Side-chain swaps in a nanobody modelled against a bacterial transposase domain

A tryptophan on a strand, flanked by helices bearing charged residues, marked the binding site on the target, a bacterial Tc1-like transposase DDE domain-containing protein. All structures and effects on binding were computed, and none was tested experimentally.

Target: MAVDEALKGNRNNLPVLVMFQDEARFGRLSLPQRCWAPAPMRPVVVQGVVREYSYTYAALAPMSGEMDWMIASSMNTTEMTAFLRHVGSRHSDQFVVMVLDGAPSHRAIQLAIPENMALVRLPPYSPELNPVEHLWDEIREKHFANRVFDSVGAVIAQVVDAIDNWESSPDAVRSLSAWPWIVESLQSS

Starting nanobody (VHH): QVQLVESGGGLVQAGGSLRLSCAASGITISTYDMAWYRQDPGKQRALVARISYRGRIYYDDSVKGRFTISRDNAKNTVHLQMNSLKPEDTAVYYCNAQGNYGVAEYWGQGTQVTVSS

A model of the two together, with the target as the first chain:
Amino acid sequence: MAVDEALKGNRNNLPVLVMFQDEARFGRLSLPQRCWAPAPMRPVVVQGVVREYSYTYAALAPMSGEMDWMIASSMNTTEMTAFLRHVGSRHSDQFVVMVLDGAPSHRAIQLAIPENMALVRLPPYSPELNPVEHLWDEIREKHFANRVFDSVGAVIAQVVDAIDNWESSPDAVRSLSAWPWIVESLQSS
Amino acid sequence: QVQLVESGGGLVQAGGSLRLSCAASGITISTYDMAWYRQDPGKQRALVARISYRGRIYYDDSVKGRFTISRDNAKNTVHLQMNSLKPEDTAVYYCNAQGNYGVAEYWGQGTQVTVSS
């Protein structure tokens, strides 16, 4: 039903590409000096002031191992629109079926969706159904565990390095994302 | 600073061949989708051929079997071999690179291809 409805947008009969999309936030952590300040308190602001983040939008194609990604300074409809436009233009010879989560950011206000794309939403709060979550898990475990960054630029550089490794390894992307139920669903369609 | 520089255009008789080249600097094309577009006066640029960073190739129906796109990541270049040229292939041809990180898209200056009857 949802995929059939999405495919009605494929008016030019372009080859179909199924992608899964997600966003992730990556922060610099400030490890405050152990609080040796005289009682009664440490400033609450000290722990909270280092809440600078970088956001990464990613889309993975399980069958081909292709991926698209974008670094952003925020997570909102404007950035999501920019990301979808980016994906659509990179796949202008294909019709993209973009599978994304049902997050509240997908309110009644319509995203501007490329003409060669349709959106399919997963059930809300179902990260186990989105293979992009495994990409984030791998990046955090391998590149962010036990790390503290002095700037947002350093966080961005670390994310870029990690994603460059994945982007250059389509077999790894397929292994991460082409789960049996996804493969069976895409092949039987 | 990113530059895409096309070469190889010119005047050719119908039925002839040309080979367009696009040399990239300021980026390493290995993770870029590379494409050739063409534009007639007063029209929008139209996709002629695309080769993805993974090597997936697309051709517009009007050029299938006559044009061949290729990339050489080691030399940071992309080529369009144009055979059996027709007068309707006359256009300005543009090299295009589209990458990730920062929604990067780059265009060359264009090279004129003119096919005489």
């Amino acid at each position: 039903m949802a995929v059939d409805e999405a495919l009605k947008g494929n008016r030019n009969n372009l080859p179909v590409l199924v992608m899964f999309q997600d966003e992730a936030r990556f922060g610099r952590l400030s490890l405050p000096q152990r609080c040796w300040a005289p009682a009664p308190m440490r400033p609450v602001v000290v722990q909270g002031v280092v809440r600078e983040y970088s956001y990464t939008y990613a889309a993975l194609a399980p069958m081909s191992g292709e991926m698209d990604w974008m670094i952003a300074s925020s997570m909102n409809t404007t950035e999501m629109t920019a990301f979808l436009r980016h994906v659509g233009s990179r796949h202008s010879d294909q019709f993209v079926v973009m599978v994304l989560d049902g997050a509240p950011s997908h309110r009644a206000i319509q995203l501007a969706i490329p003409e060669n794309m349709a959106l399919v939403r997963l059930p809300p709060y179902s990260p186990e159904l989105n293979p992009v979550e495994h990409l984030w898990d791998e990046i955090r475990e391998k590149h962010f565990a036990n790390r503290v960054f002095d700037s947002v630029g350093a966080v961005i550089a670390q994310v870029v390095d990690a994603i460059d490794n994945w982007e250059s390894s389509p077999d790894a992307v397929r292994s991460l994302s082409a789960w049996p139920w996804i493969v069976e669903s895409l092949q039987s369609s | 600073q990113v530059q895409l520089v096309e070469s190889g255009g010119g005047l050719v008789q119908a039925g002839g061949s040309l080979r367009l080249s696009c040399a990239a600097s300021g980026i390493t094309i290995s993770t870029y989708d590379m494409a050739w577009y063409r534009q007639d006066p007063g029209k929008q640029r139209a996709l002629v051929a695309r080769i993805s960073y993974r090597g997936r190739i697309y051709y517009d129906d009007s050029v299938k079997g006559r044009f061949t796109i290729s990339r050489d990541n080691a030399k940071n270049t992309v080529h369009l071999q144009m055979n059996s040229l027709k007068p309707e292939d006359t256009a300005v041809y543009y090299c295009n690179a589209q990458g990730n990180y920062g929604v990067a898209e780059y265009w060359g200056q264009g090279t004129q291809v003119t096919v005489s009857s």

Numbering runs sequentially along each chain. Initially, the nanobody's CDR3 loop lay against target Trp69, CDR1 paired with target Arg90, and CDR2 reached target Glu66 and Asp93. Each mutant was built on and compared with the template, the best design so far. Swapped residues are always the binder's.

1. Gly99Val replaced a CDR3 glycine that grazed target His86 and Arg90. Predicted binding was far weaker than the template's. No reliable pose emerged, perhaps because the loop needed glycine's small size or flexibility.

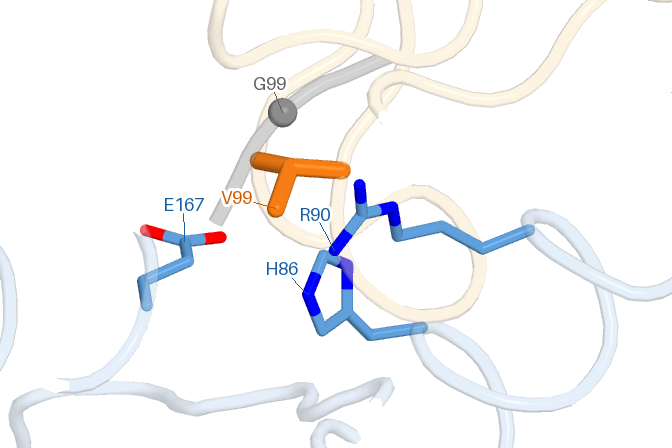
Gly99Val, overlaid on the earlier pose, near target His86, Arg90 and Glu167 (old side chain gray, new orange, target blue). In every panel, a dashed line is a polar contact in that particular model; some don't hold up in repeat predictions, and the text doesn't count them.

2. Gln98Ala, Gly102Phe and Val103Pro were combined in CDR3. Gln98 had hydrogen-bonded to target Ser89 and rested on Arg90, Gly102 had brushed Ile71, and Val103 had lain against Met70 and His86. The swaps raised predicted potency, and this mutant became the template. In a shifted pose, Phe102 nestled against target Met70, Ala72, Thr78, Glu79 and Ala82, while Ala98 and Pro103 made little contact. The backbones of binder Asn100 and Phe102 bonded to target Ile71, and binder Arg54 gained salt bridges to Asp164 and Glu167. Burying the ring plausibly helped, although no swap was isolated.

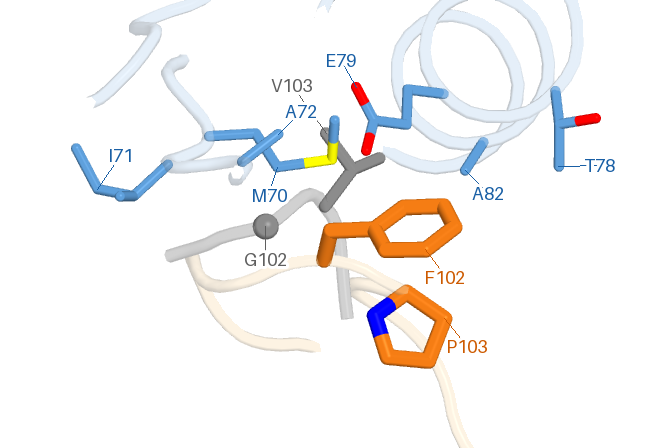
Gly102Phe and Val103Pro near target Met70, Ile71, Ala72 and Ala82, with the old binder overlaid on the new pose.

3. Tyr53Leu removed a CDR2 hydrogen bond to target Glu167. The computed verdict was weakened binding. Leucine found no lasting contact, probably because it was shorter and offered the carboxylate no donor.

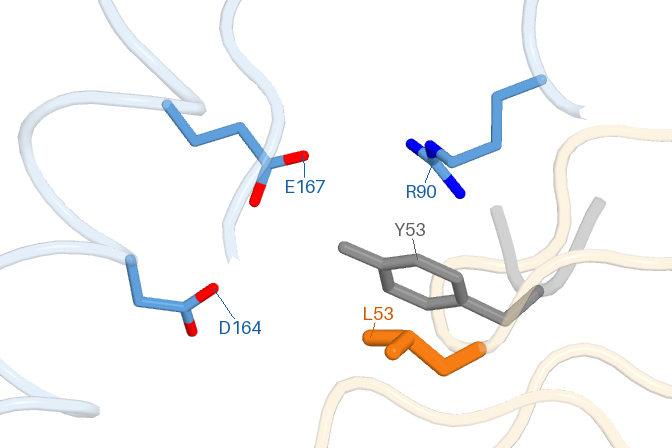
Tyr53Leu near target Arg90, Asp164 and Glu167.

4. Asn100Gln lengthened a CDR3 residue that rested on target Trp69 and hydrogen-bonded to His86 and the Ile71 backbone. The modelled hold loosened. Glutamine kept all three contacts, while a salt bridge to target Glu167 passed from binder Arg54 to Arg56, which also approached the like-charged Arg90. The extra length may have disturbed the surrounding fit.

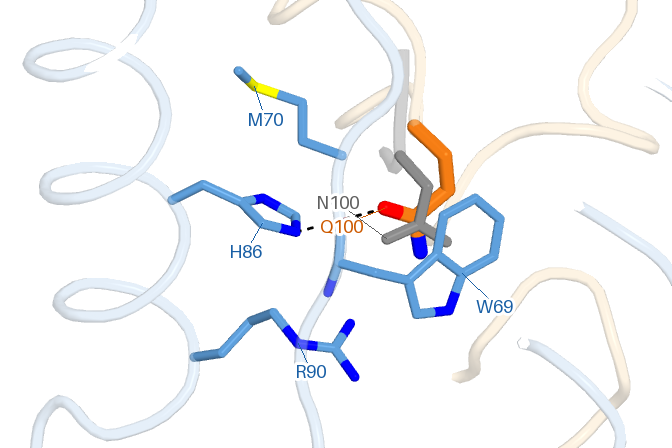
Asn100Gln near target Trp69, Met70, His86 and Arg90.

5. Asn100Gly deleted the same side chain from beside target Trp69 and His86. Predicted binding was far weaker than the template's. No dependable pose was found, suggesting that asparagine helped anchor the loop.

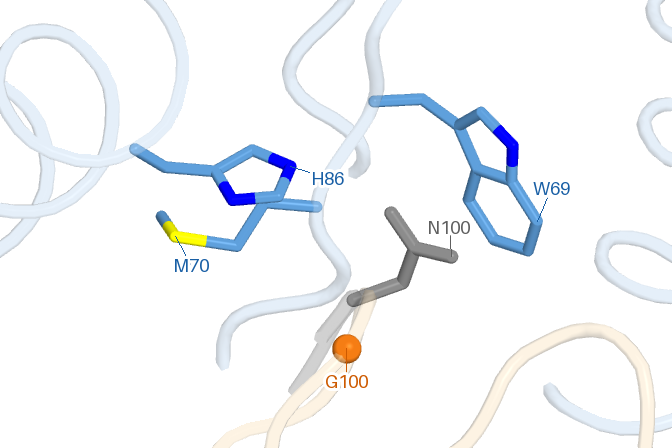
Asn100Gly near target Trp69, Met70 and His86.

6. Asp33Thr replaced the CDR1 acid that formed a salt bridge with target Arg90. The swap rendered the binder much less potent in the prediction. Threonine made no persistent contact, likely leaving the arginine's charge poorly compensated.

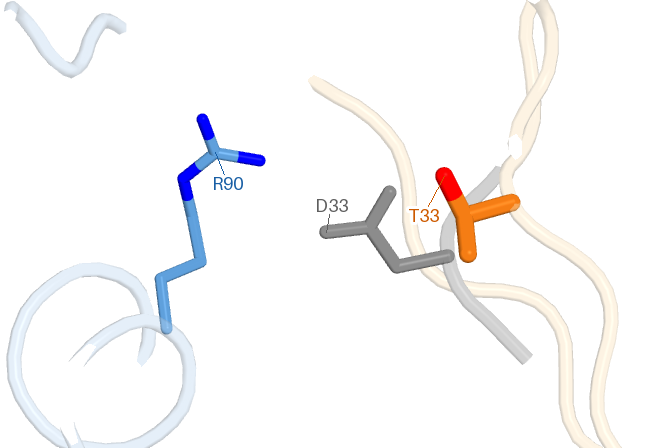
Asp33Thr near target Arg90.

7. Asn100Pro put a ring in place of the amide that bonded to target His86. Computed binding was greatly weakened. Proline retained the Trp69 packing and Ile71 backbone bond, but the His86 bond disappeared, as did the bridge from binder Arg54 to target Asp164. Lost polarity and a constrained backbone may both have mattered.

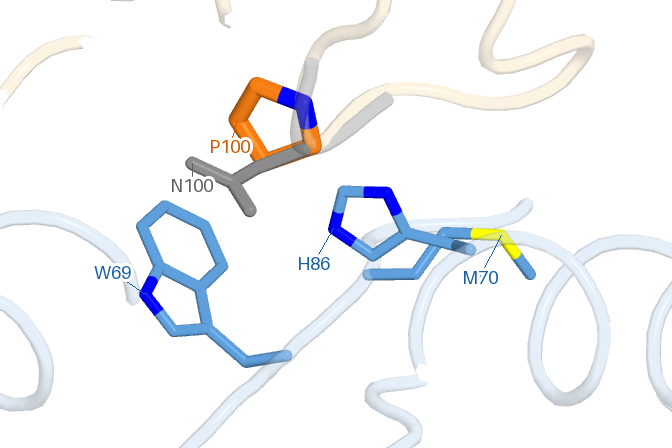
Asn100Pro near target Trp69, Met70 and His86.

8. Tyr32His changed a CDR1 residue with no stable target contact. The predicted hold tightened, and the mutant became the template. Histidine also stayed clear of the target, although binder Tyr101 now reached target Ile156. Any benefit was presumably indirect.

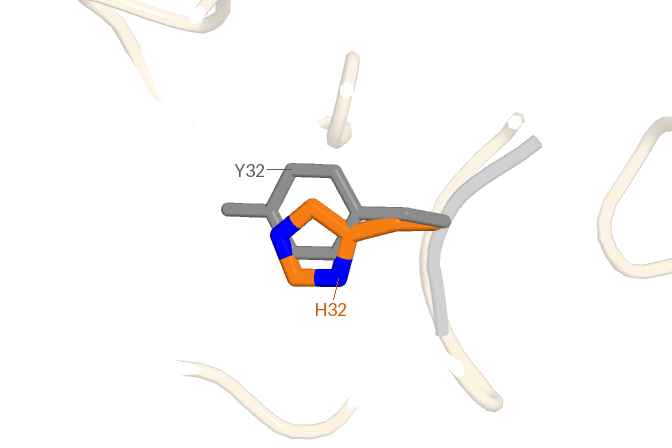
Tyr32His, with no target residue close enough to draw.

9. Ser52Ala, Asn100Arg and Tyr101Arg were combined. Ser52 in CDR2 had no regular partner, Asn100 met target Trp69, Ile71 and His86, and Tyr101 in CDR3 covered Ile71 and Ile156. Modelled binding was weaker than the template's. Ala52 grazed target Arg90, and Arg101 lost Ile156. Arg100 gave up the His86 bond and bridged to Glu167, but sat near Arg90. Repulsion and lost packing were possible causes that could not be separated.

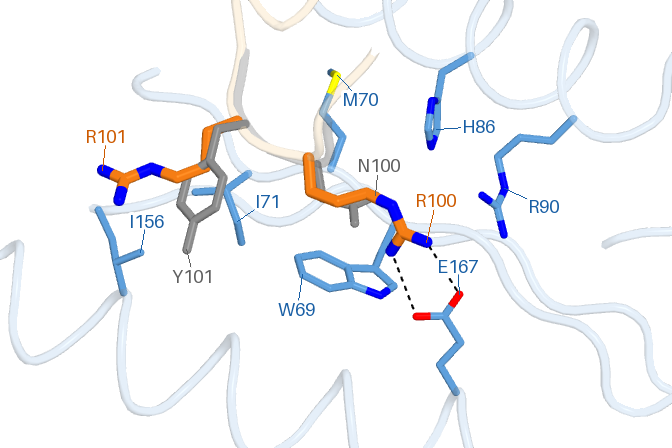
Asn100Arg and Tyr101Arg near target Trp69, Ile71, His86, Arg90, Ile156 and Glu167.

10. Tyr53Trp, Arg54His and Asn100Asp altered Tyr53's bond to target Glu167, the CDR2 salt bridges from Arg54 to Asp164 and Glu167, and Asn100's contacts around Trp69. Predicted potency fell sharply. No credible pose remained. Removing a positive charge and adding a negative one near an acidic helix may have contributed, but no single swap could be blamed.

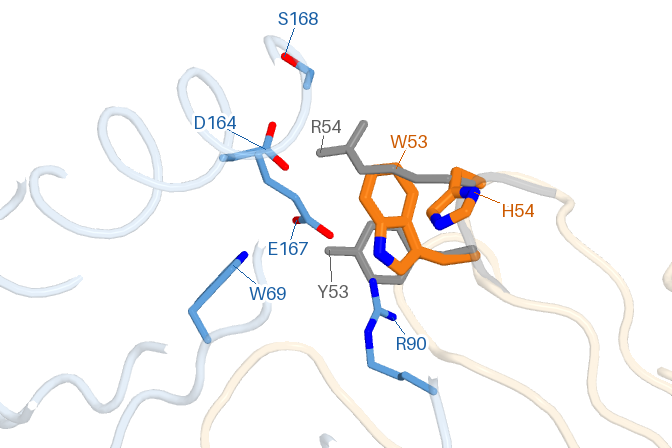
Tyr53Trp and Arg54His, overlaid on the earlier pose, near target Asp164, Glu167 and Ser168.

11. Tyr53Phe removed only the hydroxyl from the residue bonded to target Glu167. The computed verdict was greatly weakened binding. The ring made no sustained contact, and binder Arg54 lost its bond to the target Asp164 backbone. Together with the leucine mutant, this suggested that the hydroxyl mattered more than hydrophobic bulk.

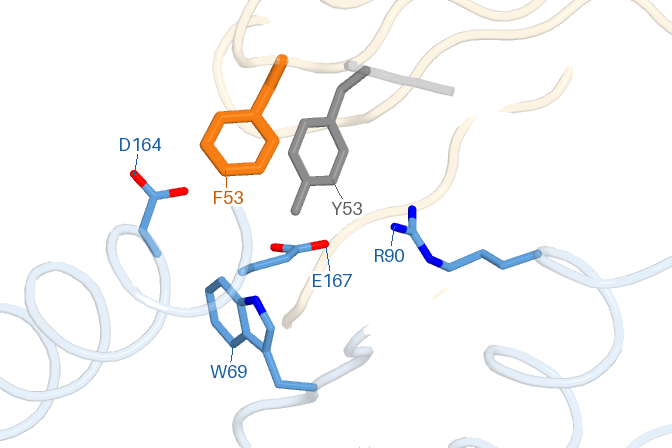
Tyr53Phe near target Trp69, Arg90, Asp164 and Glu167.

12. Ala104Asn enlarged a CDR3 residue that only skimmed target Met70. The modelled hold became far tighter, and this mutant became the template. Asparagine settled against Met70, and binder Glu105 gained packing against target Arg85. Closer fit along this edge probably helped, though these modest changes did not fully explain so large a gain.

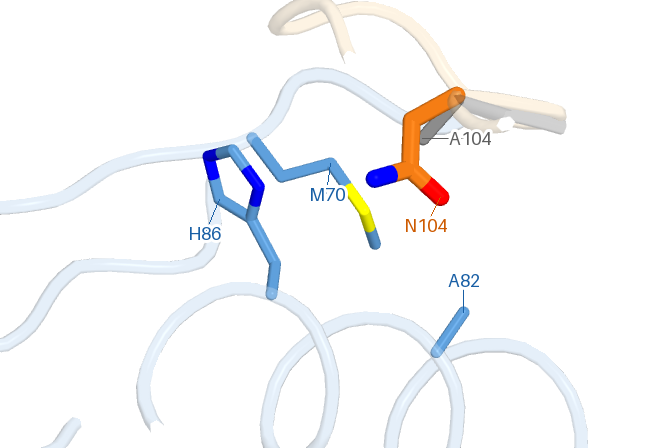
Ala104Asn near target Met70, Ala82 and His86.

13. Asp33Phe, Tyr53Leu and Phe102Ser replaced, respectively, the partners of target Arg90, Glu167 and the patch around Met70 and Ala82. Predicted binding was far weaker than the template's. The binder found no convincing pose, plausibly because a salt bridge, a hydrogen bond and a large nonpolar contact were removed together.

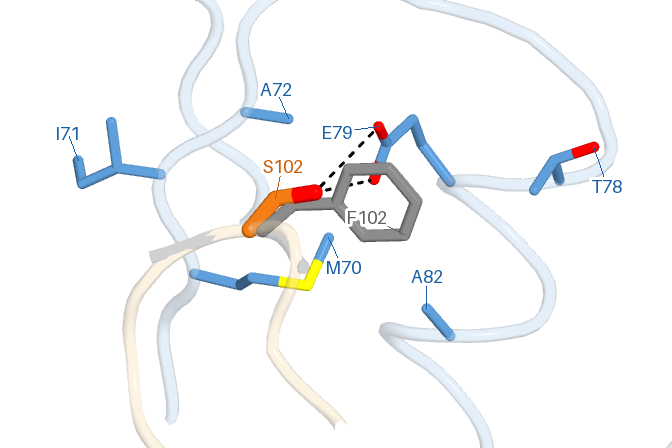
Phe102Ser near target Met70, Ile71, Ala72, Thr78, Glu79 and Ala82.

14. Asp33Asn kept the shape of target Arg90's salt-bridge partner but removed its charge. The binder was predicted to be much less potent. Asparagine only brushed His86 and Arg90, and binder Tyr53, Arg54 and Tyr101 each lost a contact. As with threonine, the missing charge was the likely cause.

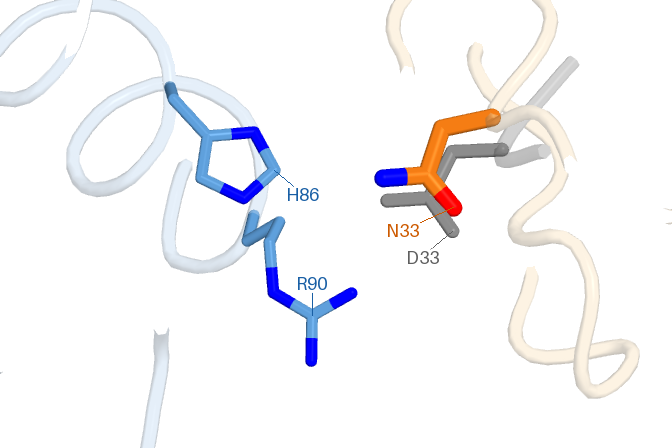
Asp33Asn near target His86 and Arg90.

15. Glu105Tyr replaced a CDR3 acid that lay against target Arg85 and formed a salt bridge with it. Computed binding was weakened. Tyrosine kept the packing, and binder Asn104 gained a hydrogen bond to Arg85, but these apparently did not make up for the lost charge pair.

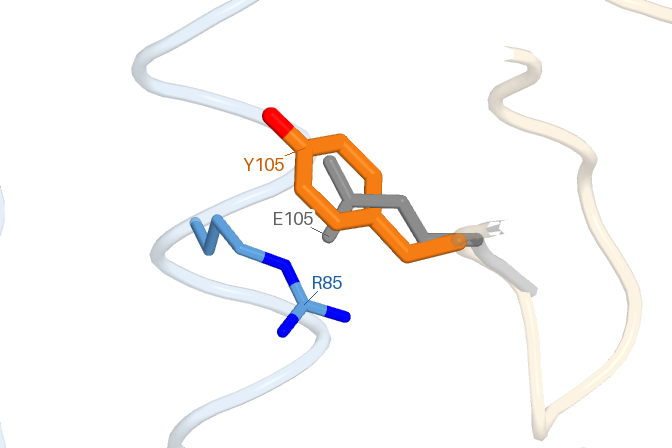
Glu105Tyr near target Arg85.

16. Tyr58Thr, Tyr101Asn and Phe102Gly removed three aromatic rings. Tyr58 in CDR2 had rested on target Ser92 and Asp93, Tyr101 on Ile71, Ile156 and Val160, and Phe102 on the Met70 patch. The predicted hold was far looser. The binder adopted a different pose, with Asn101 against target Trp69 and no lasting contact from Thr58 or Gly102. The combined loss of packing was the likely reason.

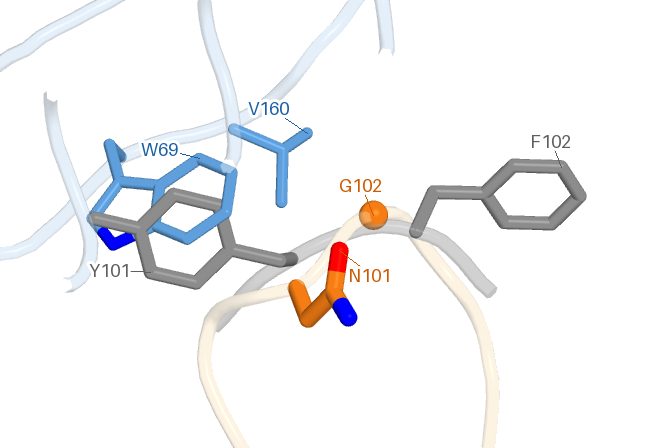
Tyr101Asn and Phe102Gly near target Trp69 and Val160, with the old binder overlaid on the new pose.

17. Tyr101Arg, now alone, replaced the ring covering target Ile71, Ile156 and Val160. Modelled binding was far weaker than the template's. In a shifted pose, arginine touched Trp69 and Val160 and bridged to Asp164, but left both isoleucines, while binder Tyr53 lost target Glu167. A new salt bridge seemingly could not replace aromatic packing on this nonpolar surface.

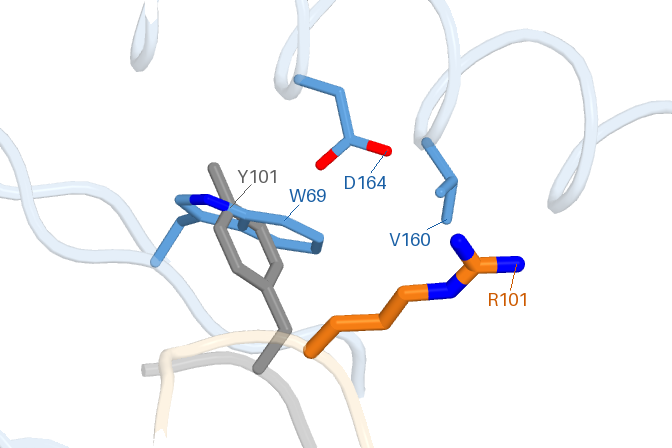
Tyr101Arg near target Trp69, Val160 and Asp164, with the old binder overlaid on the new pose.

The best design was mutant 12, carrying Tyr32His, Gln98Ala, Gly102Phe, Val103Pro and Ala104Asn. Its interface was modelled with confidence, and its predicted binding far exceeded the starting nanobody's.

Final nanobody: QVQLVESGGGLVQAGGSLRLSCAASGITISTHDMAWYRQDPGKQRALVARISYRGRIYYDDSVKGRFTISRDNAKNTVHLQMNSLKPEDTAVYYCNAAGNYFPNEYWGQGTQVTVSS

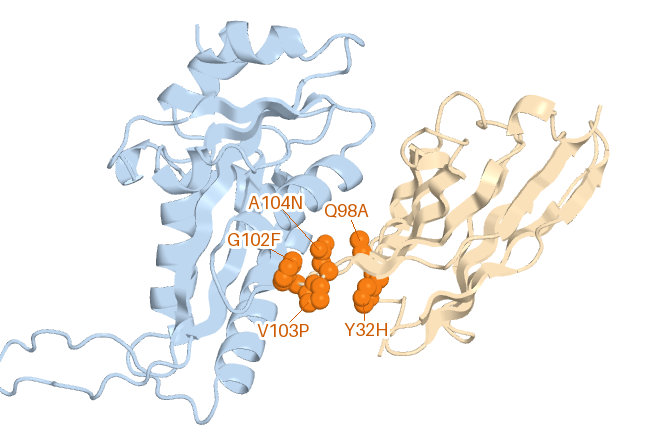
The final complex, with target pale blue, binder pale orange and side chains differing from the start as orange spheres.

Overall, the predictions favored a CDR3 that paired its backbone with target Ile71 and placed aromatic rings on two patches: Tyr101 on Ile71, Ile156 and Val160, and Phe102 between Met70 and Ala82, although the latter was never changed alone. They also favored glycine at binder position 99, asparagine at 100 against target Trp69 and His86, and asparagine at 104 against Met70.

Around this core, the models preferred complementary polar groups: binder Asp33 for target Arg90, Glu105 for Arg85, and the Tyr53 hydroxyl for Glu167. Binder Arg54 and Arg56 met the target's acids, though their individual contributions were not isolated. The changes to avoid, by these predictions, were neutralizing Asp33 or Glu105, removing the Tyr53 hydroxyl, adding bulk at 99, replacing Asn100, and trading the Tyr101 ring for a charge.